# Design review of a minibinder against a MerR family regulator

An arginine stands out at this site on a MerR family transcriptional regulator from the Terrabacteria group: it sits beside a hydrophobic helical face and meets both an aromatic ring and two acids of the starting 64-residue minibinder. Every structure and binding outcome here is computed, not measured.

Target sequence: MAEPQDANVISVTITDWIVDDVSDQPRYAISVVAARCGVRVSTVRRYEEWGLVEPTRTGPRRLYSEADIDRVLRVRRLVDDLGVNLAGAAAVLHLRKQVIALRREMQSLRDELDR

Starting design: SYFEQIMELYFLIGLILGSDPKKALEYIKEDFPEDYEYYKEYFKKNPKKVKNKFKELEKIYLGQ

Structure prediction before any mutation:
Amino acid sequence: MAEPQDANVISVTITDWIVDDVSDQPRYAISVVAARCGVRVSTVRRYEEWGLVEPTRTGPRRLYSEADIDRVLRVRRLVDDLGVNLAGAAAVLHLRKQVIALRREMQSLRDELDR
Amino acid sequence: SYFEQIMELYFLIGLILGSDPKKALEYIKEDFPEDYEYYKEYFKKNPKKVKNKFKELEKIYLGQ
Repeated sequence: MAEPQDANVISVTITDWIVDDVSDQPRYAISVVAARCGVRVSTVRRYEEWGLVEPTRTGPRRLYSEADIDRVLRVRRLVDDLGVNLAGAAAVLHLRKQVIALRREMQSLRDELDR
Repeated sequence: SYFEQIMELYFLIGLILGSDPKKALEYIKEDFPEDYEYYKEYFKKNPKKVKNKFKELEKIYLGQ
């Protein structure tokens, strides 16, 4: 019944549908990322230096995914709208990743009990 | 329990965002809206537990 494992996999909880269609496939040059996110290229590089985004090295090129764009946008909101410094933004993103992992484990257990 | 582990992570995010349990709820509403009503009700029904847990985490991670 549950067939995950592609870019359009729908994650389901007891109370909500969670749609996970954000691709991690590397596709975009940094200039595209900057333009999409409304920031300067130097801002994206600074986020990279802080480990907030990690492009994939494909030969001589560094390419970013839709998931990387999403991450840059989340950092921008934390910094610009909420006044969080980059160290704090890194901590929030790290904690968010842990929340997502625990929610997935909880949903997996729930699915086993429903079998 | 997964619930308590997730709640602790939301509190730590709240500490970073403004050192305030209300910031944790605002974050949940925005980023994990499916959890919001549950945690809002939990905070309302357990105000001392929430306050004490928040202070505990603040002391551990911020040295206060």

That arginine is the target's Arg103. The binder's first helix lies along the target from Gly88 to Met106, while its second helix, the following loop and the start of its third helix face Arg74, Arg77, Arg96 and Arg103.

Trial 1. E34Q is predicted to weaken binding sharply. The binder's Glu34, in the third helix, forms a salt bridge with target Arg103 but also lies near the like charge of Asp16. Glutamine removes attraction and repulsion together, and the variant cannot be placed reliably. The attraction may matter more in this particular design.

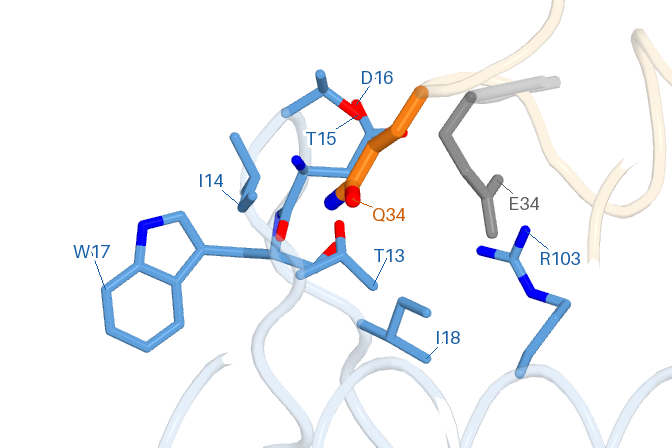
E34Q laid onto the earlier pose, with the old side chain gray, the new one orange and target residues, including Asp16 and Arg103, blue. Dashes in these pictures mark polar contacts in a single prediction; a bond that most other predictions lack is treated as absent in the text.

Trial 2. With F32E, predicted affinity falls steeply. The binder's loop residue Phe32 rests against target Arg96, Val99, Ile100 and Arg103, whereas glutamate forms salt bridges with Arg74, Arg96 and Arg103. Elsewhere, binder Tyr2 gains target Leu109, and binder Glu34 stops packing against Arg103. The new charge pairs apparently cannot replace the ring's nonpolar contact.

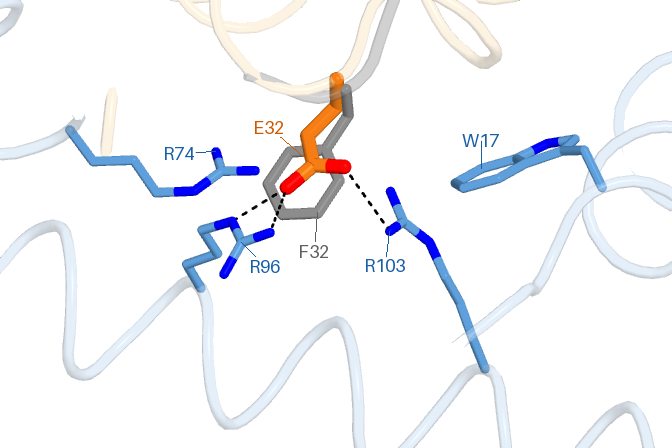
F32E, with the old binder laid onto the new pose, among target Trp17, Arg74, Arg96 and Arg103.

Trial 3. L9Y + L17F + E30K is far less likely to bind, by the model. In the binder's first helix, Leu9 sits against target Gln98 and Val99, and Leu17 grazes Leu78, Leu82, Val84 and Val92. Second-helix Glu30 touches target Arg77. No dependable pose emerges, so crowding by the rings and repulsion between lysine and arginine are only possibilities.

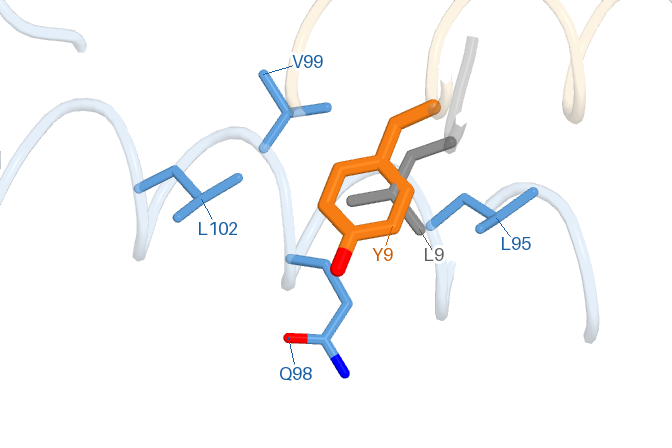
L9Y beside target Leu95, Gln98, Val99 and Leu102.

Trial 4. Computed binding goes down a long way with Y2E + I16L + F32M. Binder Tyr2 lies on target Leu102, Glu105 and Met106 and hydrogen-bonds to Glu105, which a glutamate could repel. Binder Ile16 fits against target Gly88, Ala91 and Val92, where leucine branches differently, and methionine removes the loop's ring. The variant's placement is uncertain, and no single change can be blamed.

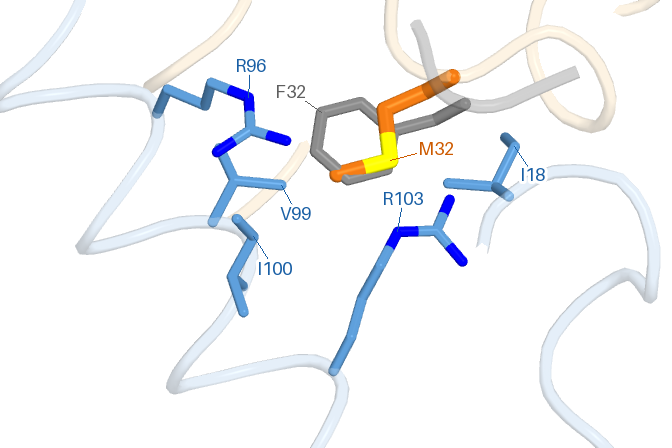
F32M among target Arg96, Val99, Ile100 and Arg103.

Trial 5. I16V + F32V + E34I is expected to reduce affinity greatly. Both valines shrink binder side chains that cover the target helix, near Ala91 and Val99 respectively, and isoleucine cannot keep the salt bridge to target Arg103. Lost packing and lost charge may both contribute, though there is no trustworthy structure to show it.

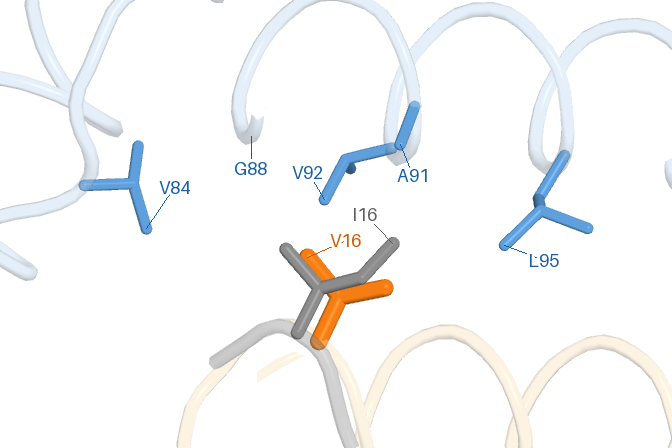
I16V facing target Gly88, Ala91 and Val92.

Trial 6. D35N makes predicted affinity fall markedly. Asp35, in the binder's third helix, pairs with target Arg103. Asparagine keeps roughly the same shape without the charge, and the model no longer settles on a binding mode, which suggests that this salt bridge helps hold the binder in place.

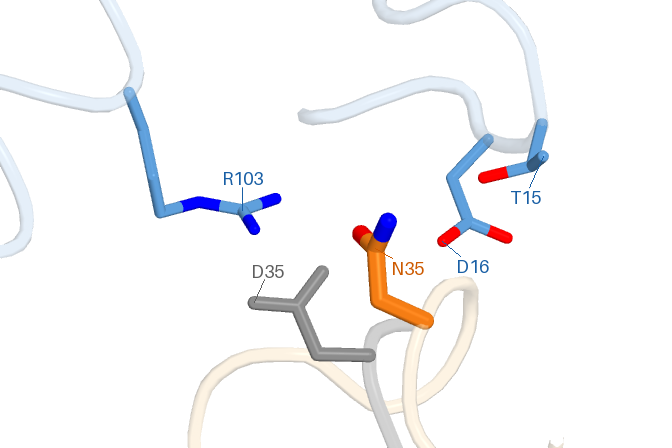
D35N laid onto the earlier pose, near target Thr15, Asp16 and Arg103.

Trial 7. D31E + E34M + D35Y is predicted to weaken binding severely. Asp31, at the end of the binder's second helix, bridges target Arg74, Arg77 and Arg96, and glutamate carries that charge farther out. The other two changes remove both acids that pair with target Arg103. That loss is a plausible cause, but the new contacts are unresolved.

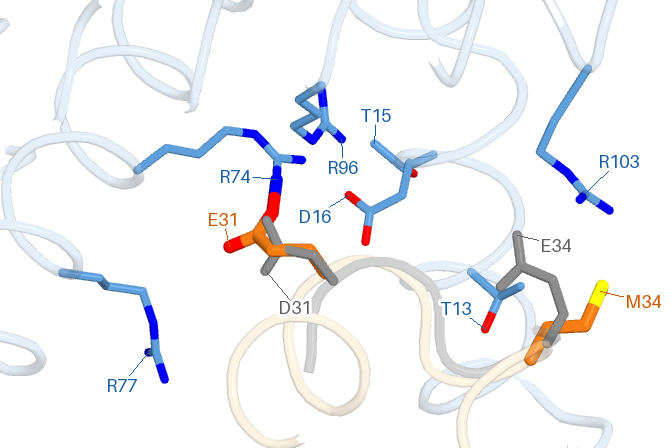
D31E and E34M with target Asp16, Arg74, Arg77, Arg96 and Arg103.

Trial 8. With Y10F + L17Q + D31V, the design is much less likely to bind, by the model. Binder Tyr10, which touches target Val99 from the first helix, loses its hydroxyl. Position 17 turns polar beside a hydrophobic patch, and position 31 loses its charge among three target arginines. The last two look chemically mismatched, although no reliable pose confirms this.

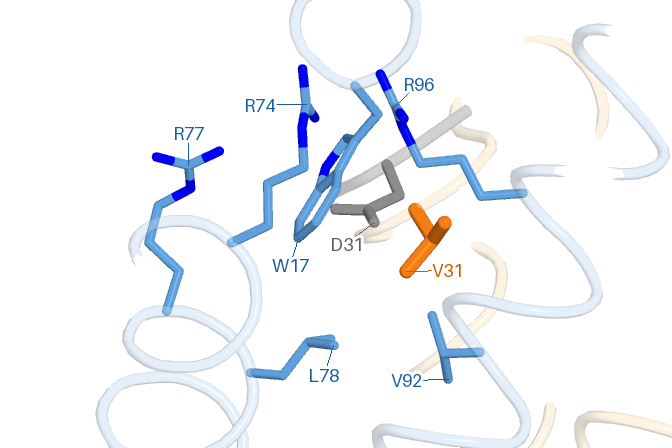
D31V among target Arg74, Arg77, Leu78 and Arg96.

Trial 9. D35E sends computed binding far down. Glutamate retains the charge that binder Asp35 offers target Arg103 and adds just one methylene, yet the variant has no convincing placement. Taken with D35N, this suggests that the position depends on reach as well as charge.

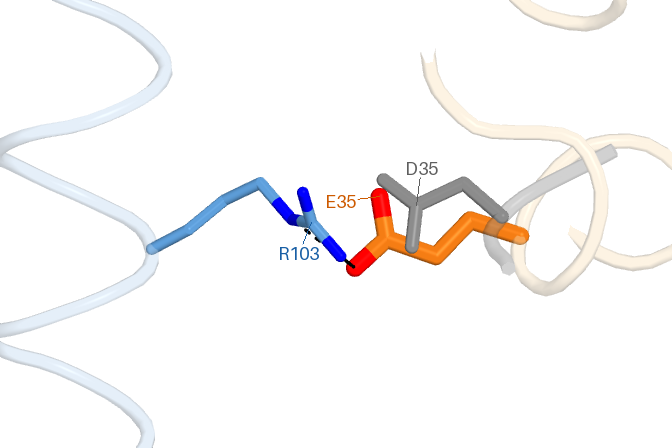
D35E beside target Arg103.

Trial 10. Predicted affinity falls heavily for I6M + F32Y + E34D. Ile6, in the binder's first helix, contacts target Leu102, and methionine is more flexible. Tyrosine adds a hydroxyl to the ring lying against target Val99 and Ile100, while aspartate shortens the reach toward Arg103. Any of these modest changes could disturb the fit, and the modelled complex is too uncertain to say which.

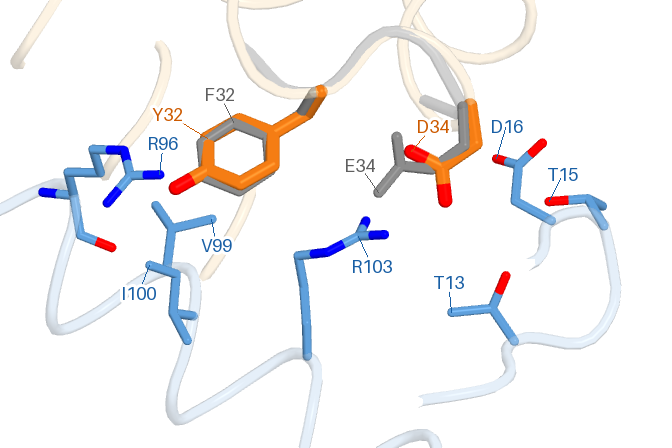
F32Y and E34D laid onto the earlier pose, near target Asp16, Arg96, Val99, Ile100 and Arg103.

Trial 11. Y10L is expected to enhance affinity, and the variant becomes the best design so far. Leucine only brushes target Val99, where tyrosine makes fuller contact. The gains lie elsewhere: binder Tyr27 now meets target Leu78 and Leu82, and binder Glu34 meets target Thr13. The smaller side chain may let the binder settle differently.

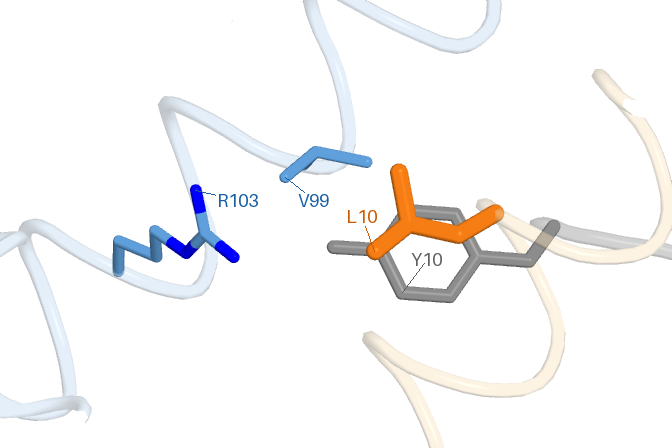
Y10L beside target Val99 and Arg103.

Trial 12. Y2L + L17F + Y27F, made on the Leu10 design, is expected to reduce affinity sharply. Leucine at position 2 gives up the hydrogen bond to target Glu105. Binder Leu17, now against target Leu82, grows into a ring, while second-helix Tyr27 loses its hydroxyl by target Leu78, Leu82 and Val92. Without a dependable pose, the contacts do not explain the drop.

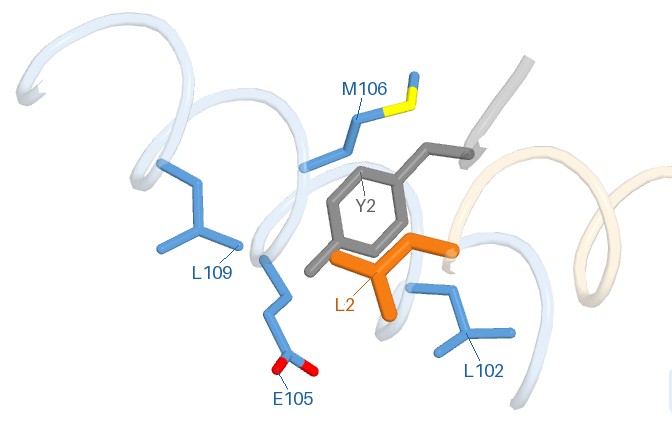
Y2L with target Leu102, Glu105, Met106 and Leu109.

Trial 13. After L10M + L17E + D31E, computed binding goes down steeply. Methionine lengthens the side chain near target Val99, position 17 brings a charge against target Leu82, and the acid bridging target Arg74 and Arg96 grows longer. Burying the binder's new Glu17 could be costly, but the changes are not separated and the pose is unclear.

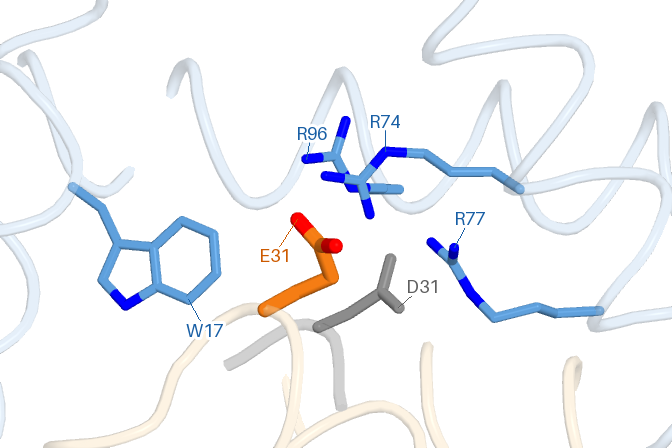
D31E laid onto the earlier pose, among target Trp17, Arg74, Arg77 and Arg96.

Trial 14. Y2L + L10Y + E34Q is predicted to strengthen binding and is carried forward as the best design so far, undoing Y10L. Binder Leu2 keeps target Glu105 and Met106 but loses Leu102, Leu109 and the hydrogen bond, and binder Gln5 also leaves Leu102. The restored Tyr10 rests on target Val99. Binder Gln34 keeps target Thr13, adds Trp17 and no longer sets a like charge near Asp16. This design differs from the trial 1 variant only by Y2L, so leucine makes the difference when Gln34 is present, although its contacts do not show why.

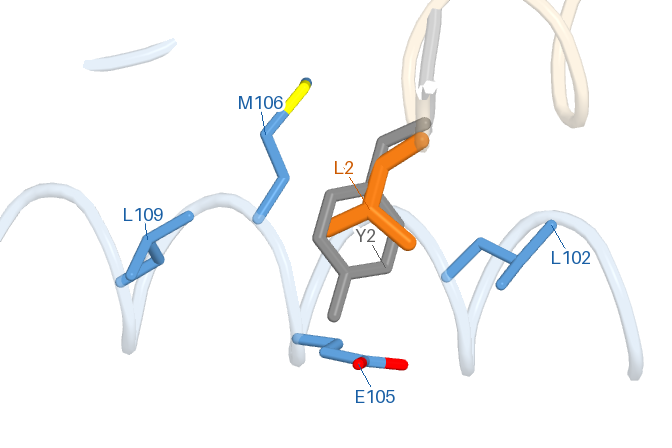
Y2L alongside target Leu102, Glu105, Met106 and Leu109.

Trial 15. L17F + Y27F + D31E leaves predicted affinity about level and is not kept. Binder Phe17 extends from target Leu82 to Leu78, Val84 and Val92, while binder Phe27 trades target Leu82 for Arg96. Binder Glu31 retains the salt bridges to target Arg74 and Arg96, and binder Gln34 exchanges target Trp17 for Arg103. Gains and losses may cancel. Each change appears earlier in a much poorer variant, so its effect probably depends on the accompanying sequence.

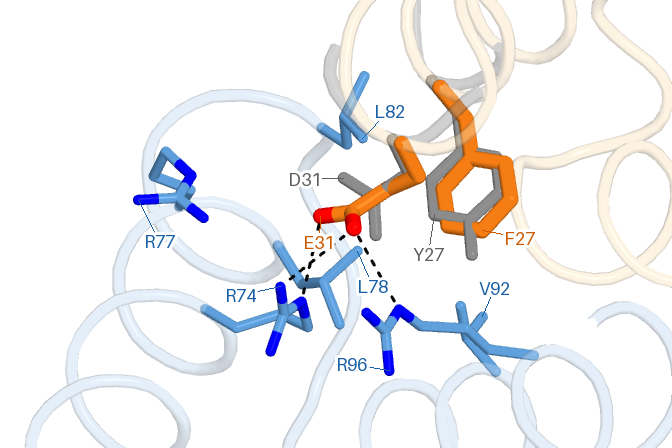
Y27F and D31E with target Arg74, Arg77, Leu78, Leu82, Val92 and Arg96.

Trial 16. L9I + L12V + D31F is far less likely to bind, by the model. Binder Leu9 and Leu12 cover target Gln98, Val99 and Leu95, and their beta-branched replacements generally suit a helix less well. Phenylalanine cannot form the salt bridges to target Arg74 and Arg96. Either effect could explain why no credible pose is found.

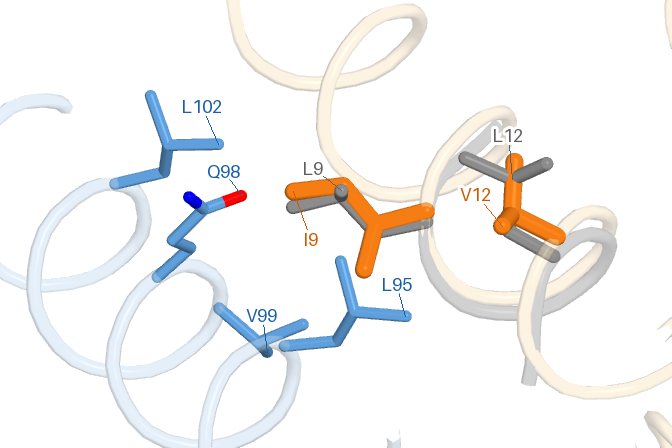
L9I and L12V facing target Leu95, Gln98, Val99 and Leu102.

The best design overall comes from trial 14. It carries Y2L + E34Q relative to the start, is predicted to bind far better, and has a confidently modelled interface.

Final design: SLFEQIMELYFLIGLILGSDPKKALEYIKEDFPQDYEYYKEYFKKNPKKVKNKFKELEKIYLGQ

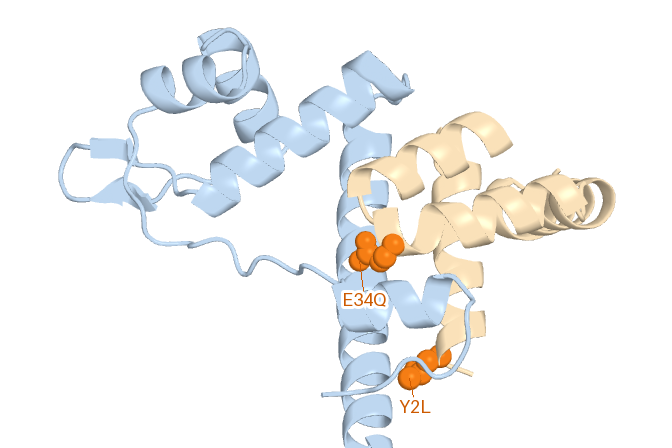
The final complex, with the target pale blue, the binder pale orange and the Y2L and E34Q side chains as orange spheres.

For this target, the predictions favor a nonpolar first helix, with binder Leu2, Ile6, Leu9, Tyr10, Leu12, Ile13 and Ile16 following the target from Met106 back to Gly88. They also favor hydrophobic or aromatic side chains at binder positions 17 and 27, by the patch around target Leu82, and phenylalanine at 32 against target Arg96, Val99, Ile100 and Arg103. Much of this rests on modelled contacts and combined changes, so few positions are tested alone.

Around that core, the predictions favor acids facing the target's arginines: binder Glu30 at Arg77, aspartate or perhaps glutamate at 31 for Arg74 and Arg96, and specifically Asp35 at Arg103. Binder Gln34, against target Thr13 and Trp17, is favored together with Leu2 but not as a lone change. The computed results argue most directly against making position 32 acidic and against neutralizing or lengthening Asp35. More tentatively, they argue against polar residues at 17 and nonpolar ones at 31.